Designing a minibinder against signal peptidase I

An exposed strand beside a greasy helix poses two chemical problems at once: a binder must satisfy backbone hydrogen bonds while fitting nonpolar side chains against the neighboring surface. Here that site belongs to signal peptidase I from an Anaerolineales bacterium. All structures and binding outcomes below are computed predictions, not measurements.

Target: MTQIDASLLADFLKESLHQNQYPRLTVTSNSMLPLLRRGDQIILESVRITELQPGDIITILHQAQLLTHRYWGTLKQDGQEQLLTRGDRPLQFDAPTPGENLVGRVAQRMRQGHTLSLQAGWGEWLNRRLAQLSQYEWRWFAADHAAHTMTLSRQTSLTTRILRRVLLLSSTLLTFLVDKGSHVLNQA

Starting binder, 64 residues: MYRIEIDFFDDPDDKPRRKRGGYDFYARITVDREAPFKFKKLIERLKNYKLEEYDDHVELYLFE

Computed backbone of the complex, before any changes:
Amino acid sequence: MTQIDASLLADFLKESLHQNQYPRLTVTSNSMLPLLRRGDQIILESVRITELQPGDIITILHQAQLLTHRYWGTLKQDGQEQLLTRGDRPLQFDAPTPGENLVGRVAQRMRQGHTLSLQAGWGEWLNRRLAQLSQYEWRWFAADHAAHTMTLSRQTSLTTRILRRVLLLSSTLLTFLVDKGSHVLNQA
Amino acid sequence: MYRIEIDFFDDPDDKPRRKRGGYDFYARITVDREAPFKFKKLIERLKNYKLEEYDDHVELYLFE
């Protein structure tokens, strides 16, 4: 429980982005494993809602917290744009977030001095593949493909657990290979 | 480009608190002194903070 309002931090981050800066944040959870791990640093860039592509990773002000999850799309409800997001590990989509609560897009991940761009090169390729795996998981096992309450059917079903383990192993291997490849190429 | 960093030292879901001893800060904001914006808006709305100034940067520590 924190006494600081996450909206104050979001305003500070938005101001820095409007000043053409690239603020750096610490990742505080493993909900985006394997791409983002607790203790990683992420570098944000400014982005407008119209520039977002499904699969981008964005930071939003969500329910009094700064939340960094994968962007799935934008819905219009009563003339208001709503951002749909989901972490790569959780089974449920986040509650829709008003568009004005968009803070920024993750441009880079830093881990122990190694930087991986998510907007270019092998990092972009990796990010798109991880988004595809997440989409396959949803298309195959979502309990309800309508509305924003996308939950995998039978959270405890054996089939769901096996699929998620396979997806996690595949994602982890791809991430490891890209991290190794990028590290070698960056050592000139 | 200016240094603008927010370091979190707390898991929002599971942060341990010290029961005794010193106060624990949960976040630190680091900004180069020459950055084109100021902490004023943020500080005016904060309840518990400590500002430490250095020659080239400023650190703002946030407490529970």

The binder's first strand pairs with target Arg24 and Thr26, while its helix lies against the target helix bearing Leu8 and Phe12. Each step substitutes binder residues in the current lead, initially this starting design.

Step 1. Ile29Tyr/Leu46Gly alters a second-strand residue packed against target Leu9 and Phe12, and a loop residue grazing target Leu8. In the model, the pair renders the binder less sticky toward the target. No reliable pose emerges; tyrosine may crowd the helix, or glycine may loosen the loop.

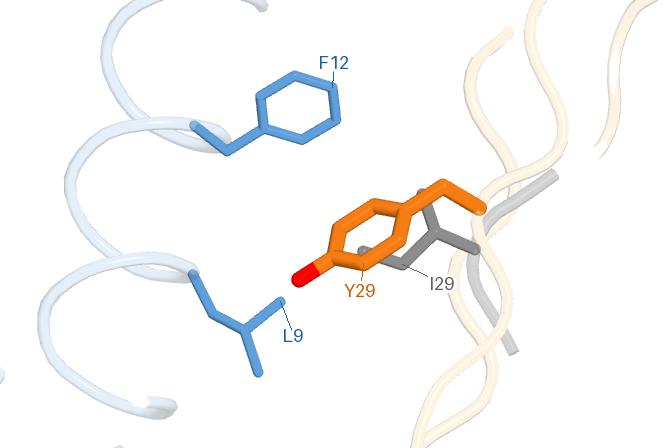
Ile29Tyr beside target Leu9 and Phe12, with the old side chain gray, the new one orange and target residues blue. Only one of the repeated predictions is pictured each time, with dashes for its possible hydrogen bonds; the text counts only contacts that most of the models share.

Step 2. Asp7His/Asn48Asp replaces a first-strand aspartate hydrogen-bonded to target Thr26 and Gln41, and a loop residue without steady contact. It would seem that predicted affinity stays about where it was, so the lead stands. His7 keeps only the Thr26 bond, and binder Glu5 loses its salt bridge to target Arg24, suggesting that neither lost contact is essential.

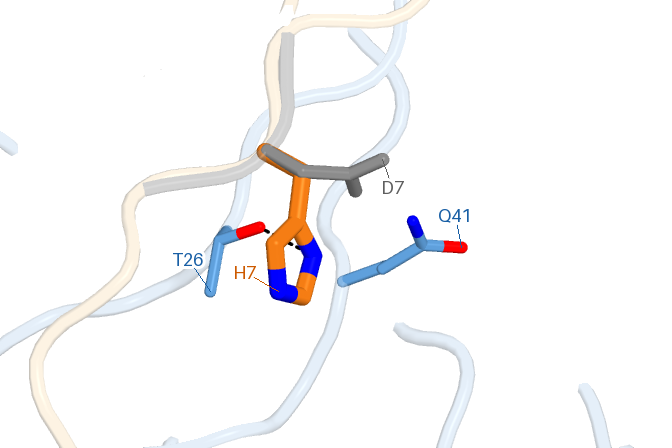
Asp7His with target Thr26 and Gln41.

Step 3. Tyr2Gln/Phe8Ser removes two aromatics: Tyr2 packs and makes a backbone hydrogen bond at target Gln21, while Phe8 rests on target Leu9, Thr26 and Thr28. For this variant, the interface is predicted to bind worse. Its placement is uncertain, perhaps because both ends of the strand lose nonpolar surface.

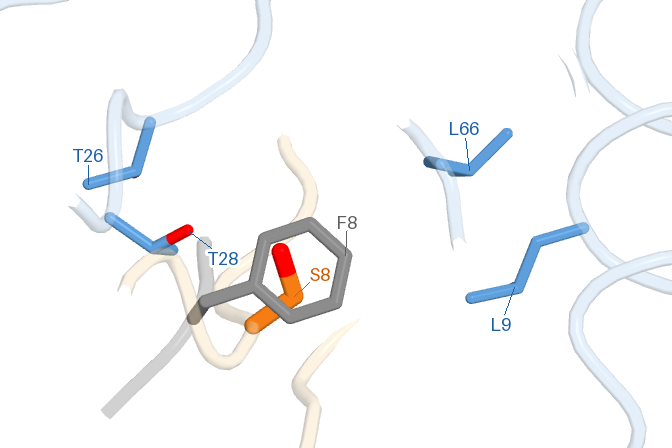
Phe8Ser, overlaid on the earlier pose, with target Leu9, Thr26, Thr28 and Leu66.

Step 4. Ile6Leu/Arg18Tyr changes a strand residue packed on target Phe12, Leu13 and Leu25, and a loop residue with no steady partner. Bearing these substitutions, the binder is expected to bind more strongly, and becomes the current lead. Leu6 preserves the backbone pairing and packs on target Leu9 and Leu13, while binder Phe8 reaches target Leu66. Leucine's branching may fit better, though Tyr18, still without steady contact, could help indirectly.

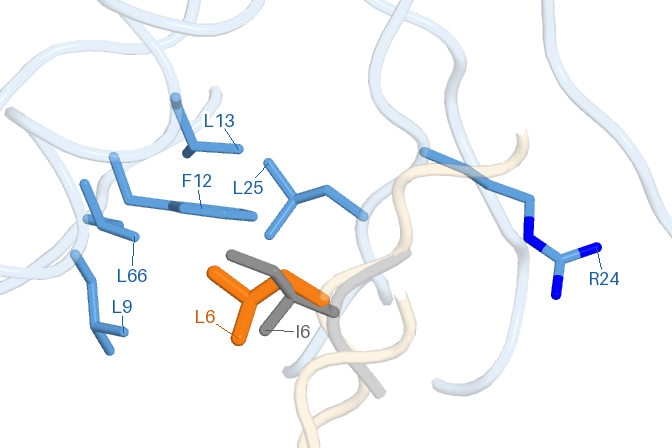
Ile6Leu among target Leu9, Phe12, Leu13, Arg24, Leu25 and Leu66.

Step 5. Phe8Met/Asp10Phe replaces the ring touching target Met1, Leu9, Thr28 and Leu66, and a loop aspartate salt-bridged to target Arg38. This form is predicted to grip less tightly. Met8 packs only on target Met1 and makes a backbone hydrogen bond to target Thr26; Phe10 spreads across target Thr26, Thr28, Arg38 and Gly39. Binder Asp14 takes over the salt bridge, but Tyr2 loses its hydrogen bond, possibly reflecting a shifted strand.

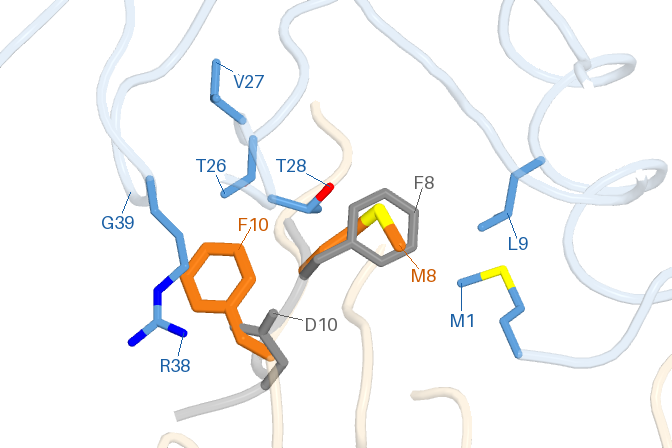
Phe8Met/Asp10Phe near target Met1, Leu9, Thr26, Thr28 and Arg38.

Step 6. Glu5Gln/Lys38Leu removes two charges, one on the strand, packed and salt-bridged against target Arg24, and one on the helix without steady contact. In the model, the binder becomes far stickier, making this the current lead. Gln5 still packs on Arg24 and hydrogen-bonds to target Thr26 and Gln41. Leu38 brushes target Phe12 and Gln19, and binder Lys41 gains a salt bridge to target Glu15. Neutral side chains may be cheaper to shield from water here, though the two contributions cannot be separated.

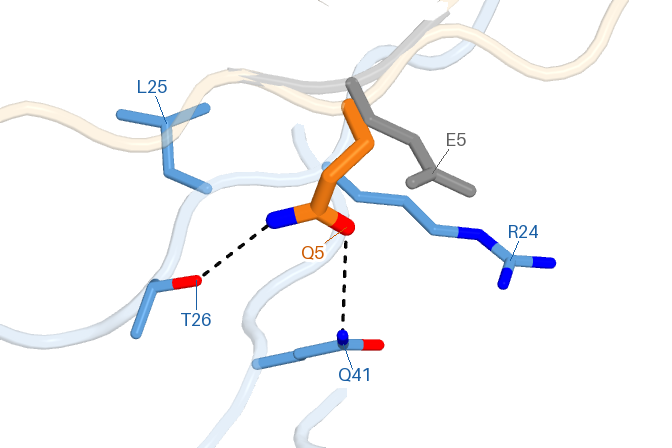
Glu5Gln with target Arg24, Leu25, Thr26 and Gln41.

Step 7. Leu38Ile/Leu62Trp alters that lightly touching helix leucine and a fourth-strand leucine grazing target Leu9. Predicted affinity would seem to fall sharply, and no dependable pose is found. Isoleucine is less comfortable in helices, and tryptophan may be too bulky.

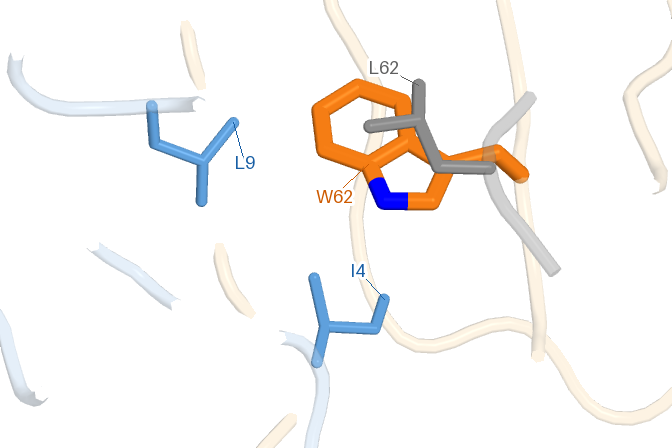
Leu62Trp near target Ile4 and Leu9.

Step 8. Leu38Ala/Leu42Met changes the same peripheral leucine and a helix neighbor packed on target Leu8 and Phe12. For this variant, the modelled interface binds worse. Yet Ala38 packs on target Phe12 and Glu15, and Met42 adds target Leu9. Binder Arg45 loses its salt bridge to target Asp11, which may outweigh the extra packing.

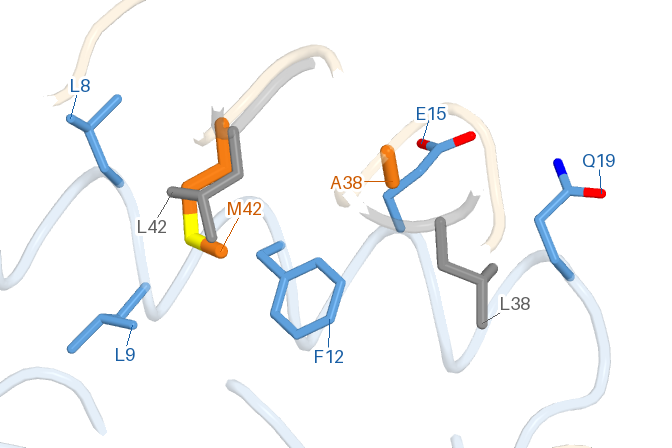
Leu38Ala/Leu42Met facing target Leu8, Leu9, Phe12, Glu15 and Gln19.

Step 9. Asp13Met/Tyr26Asn replaces a loop residue without steady contact and a second-strand ring resting on target Ile4. Bearing both, the binder is expected to bind less strongly. Asn26 still touches Ile4 and Met13 finds no partner, so contacts explain little; asparagine may support the strand poorly.

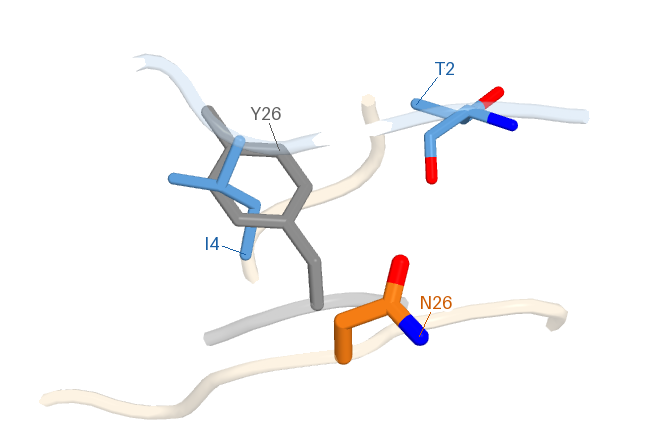
Tyr26Asn near target Thr2 and Ile4.

Step 10. Asp10His/Phe39Pro changes a loop residue skimming target Thr28 and a helix residue packed on target Phe12. This form is predicted to grip far less tightly. Neither newcomer holds a steady contact, and binder Leu6 loses target Leu13. Proline removes aromatic packing and probably distorts the helix.

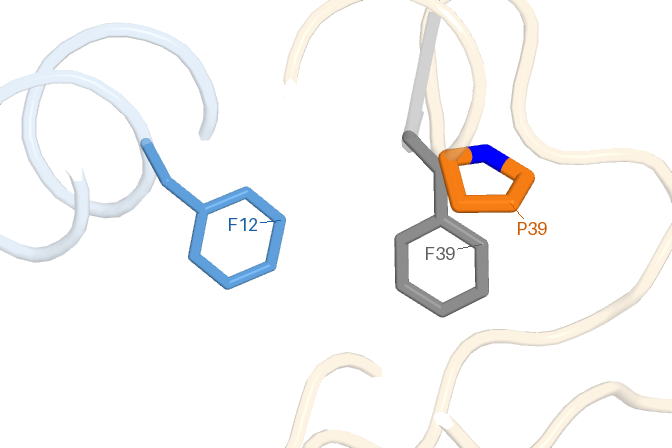
Phe39Pro beside target Phe12.

Step 11. Ala27Gly/Lys41Met takes away a strand methyl touching target Leu9 and the helix charge paired with target Glu15. In the model, the binder turns less sticky. Gly27 loses contact, while Met41 packs on target Asp11, Phe12 and Glu15, and binder Gln5 loses both hydrogen bonds. Methionine is plausibly a poor partner for two carboxylates, and glycine may weaken the sheet.

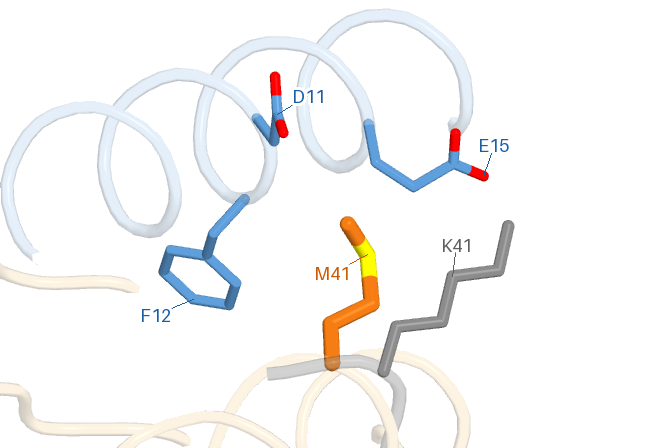
Lys41Met with target Asp11, Phe12 and Glu15.

Step 12. Pro12Leu/Leu46Phe alters two loop residues, the first without steady contact, the second grazing target Leu8. It would seem to leave predicted affinity much lower. Leu12 brushes target Arg38 and Phe46 packs on target Leu8 and Leu9, but binder Leu42 loses Leu8 and binder Leu6 loses target Leu13. The ring may displace better-fitting neighbors.

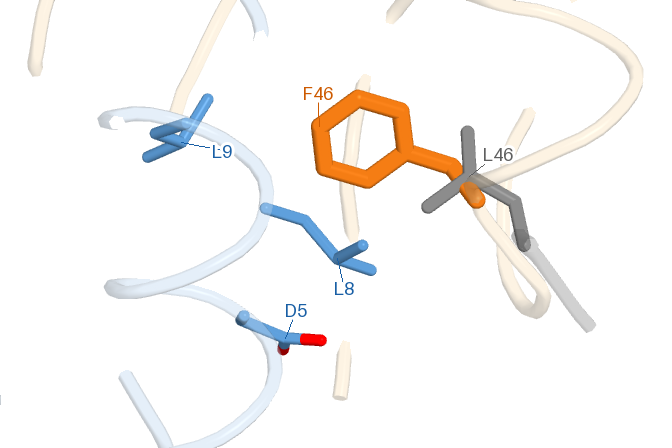
Leu46Phe near target Asp5, Leu8 and Leu9.

Step 13. Ile4Tyr/Phe8Leu changes two first-strand residues: Ile4 pairs with target Arg24's backbone and packs on target Phe12, Gln21 and Pro23, while Phe8 touches target Leu9. For this variant, binding is predicted to be far worse, with no trustworthy pose. Tyrosine may overfill the space beside Phe12.

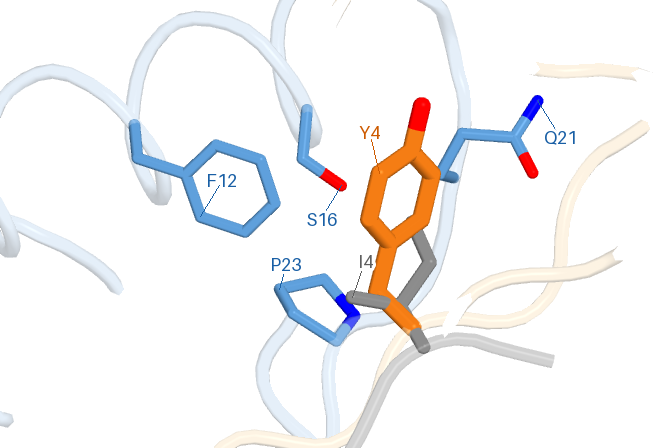
Ile4Tyr among target Phe12, Ser16, Gln21 and Pro23.

Step 14. Met1Leu/Arg45Trp replaces the terminal residue resting on target Tyr22 and a helix arginine that packs on target Leu8 and salt-bridges to target Asp11. Bearing these, the binder is expected to bind much less strongly. The pose is unresolved, but tryptophan cannot supply arginine's combination of flexible stem and charged tip, a possible cause.

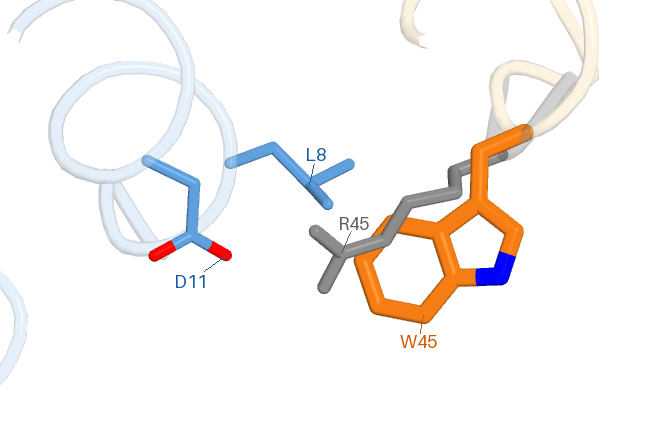
Arg45Trp, overlaid on the earlier pose, with target Leu8 and Asp11.

Step 15. Phe8Pro/Ile29Val shrinks strand residues touching target Leu9 and Phe12, respectively. This form is predicted to grip far less tightly. Val29 retains Phe12, while Pro8 moves to target Leu25 and Thr28. Proline's constrained backbone may disturb the paired strand.

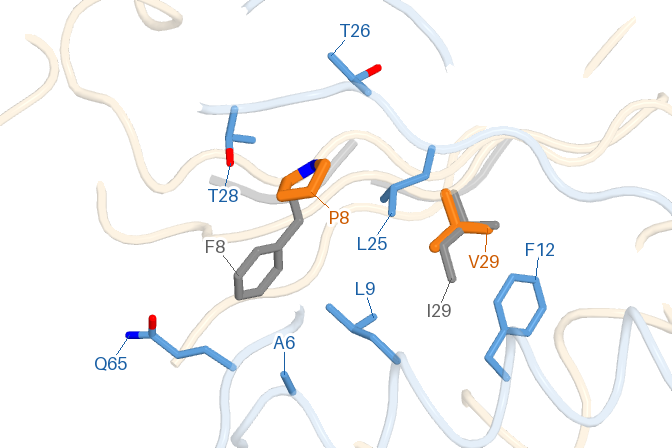
Phe8Pro/Ile29Val near target Leu9, Phe12, Leu25 and Thr28.

Step 16. Tyr2Ser/Ile4Trp changes the residue making a backbone hydrogen bond to target Gln21 and the isoleucine nestled against target Phe12, Gln21 and Pro23. In the model, the binder becomes much less sticky and has no settled placement. As in step 13, a large ring at position 4 may not fit, although losing Tyr2 could also matter.

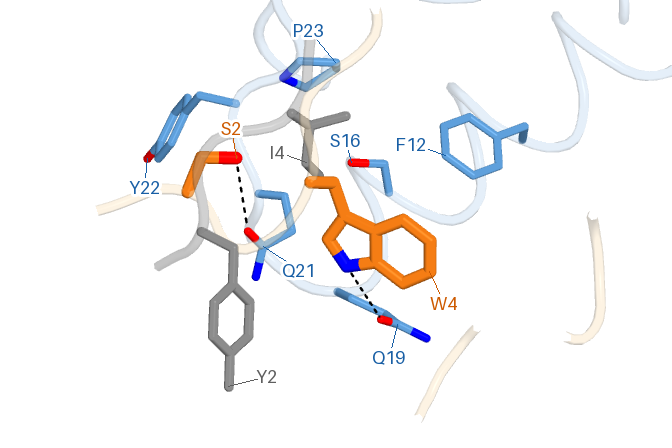
Tyr2Ser/Ile4Trp near target Phe12, Ser16, Gln21 and Pro23.

Step 17. Met1Gln/Asp7Glu alters the residue on target Tyr22 and the aspartate hydrogen-bonded to target Thr26. Predicted affinity would seem to rise, and this becomes the current lead. Gln1 keeps Tyr22, Glu7 only skims Thr26, and binder Gln5 loses its bond to that threonine. The contacts do not explain the gain.

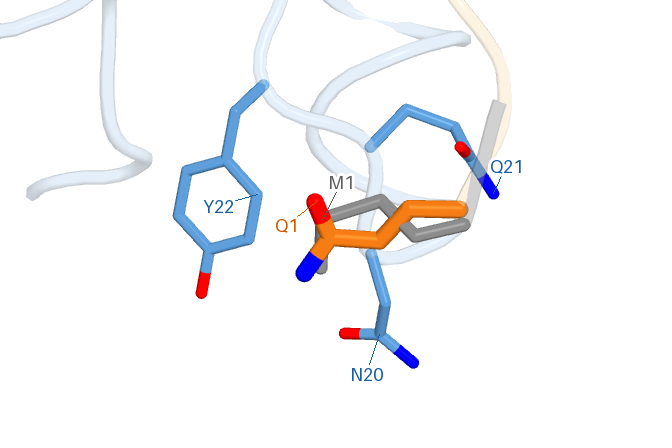
Met1Gln with target Asn20, Gln21 and Tyr22.

Step 18. Phe8Val/Tyr26Phe trims a ring touching target Met1, Leu9, Thr28 and Leu66, and removes the hydroxyl from a tyrosine that packs on target Met1 and Asp5 and hydrogen-bonds to the latter. For this variant, the modelled interface binds better, and it takes the lead. Val8 touches only Met1, Phe26 keeps its packing, and binder Ala27 gains target Leu9 as binder Leu62 loses it. Valine's preference for strands may help, unlike earlier replacements here, but Phe26 could equally be responsible.

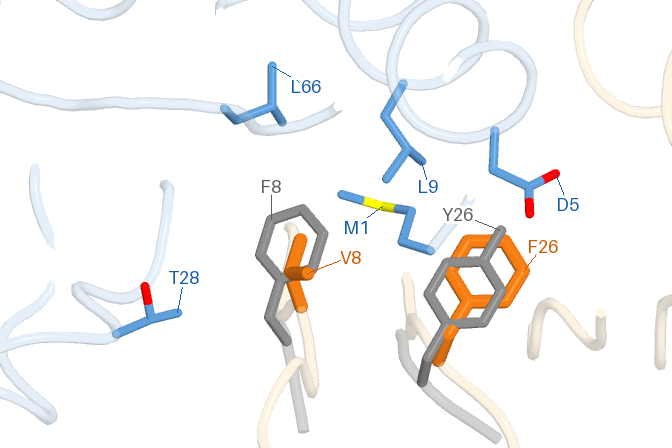
Phe8Val/Tyr26Phe near target Met1, Asp5, Leu9, Thr28 and Leu66.

This last lead is the best design overall, carrying the substitutions from steps 4, 6, 17 and 18. It is predicted to bind far better than the start, with a confidently modelled interface.

Final binder: QYRIQLEVFDDPDDKPRYKRGGYDFFARITVDREAPFLFKKLIERLKNYKLEEYDDHVELYLFE

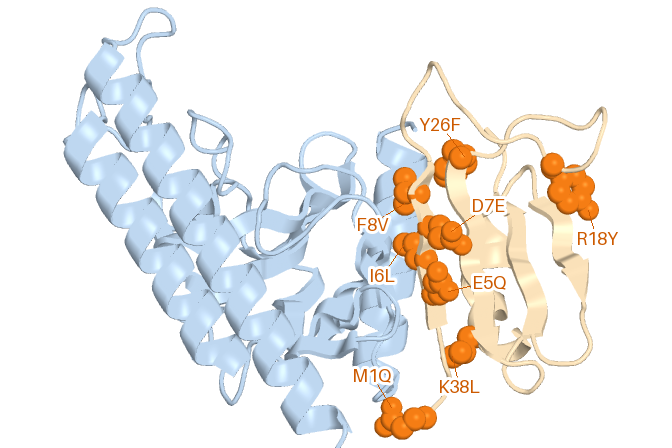
The final complex, with the target pale blue, the binder pale orange and side chains differing from the start as orange spheres.

The predictions favor a binder whose first strand pairs with target Arg24 and Thr26, using medium aliphatic side chains: Ile4 against target Phe12 and Pro23, and Leu6 against target Leu9, Leu13 and Leu25. Binder Tyr2 secures the end at target Gln21, position 8 accepts valine or phenylalanine, and an aromatic at 26 meets target Met1 and Asp5. Binder Ala27, Ile29, Phe39 and Leu42 cover the target helix's nonpolar face, while Lys41 and Arg45 answer its acidic Glu15 and Asp11. Neutral Gln5 and Leu38 are favored together.

Because substitutions came in pairs, individual cautions are inferences. The predictions disfavor large rings at binder positions 4, 45, 46 and 62, proline in the contacting strand or helix, and removal of the charges at 41 and 45. Shape and backbone fit appear to matter more than simply adding contacts.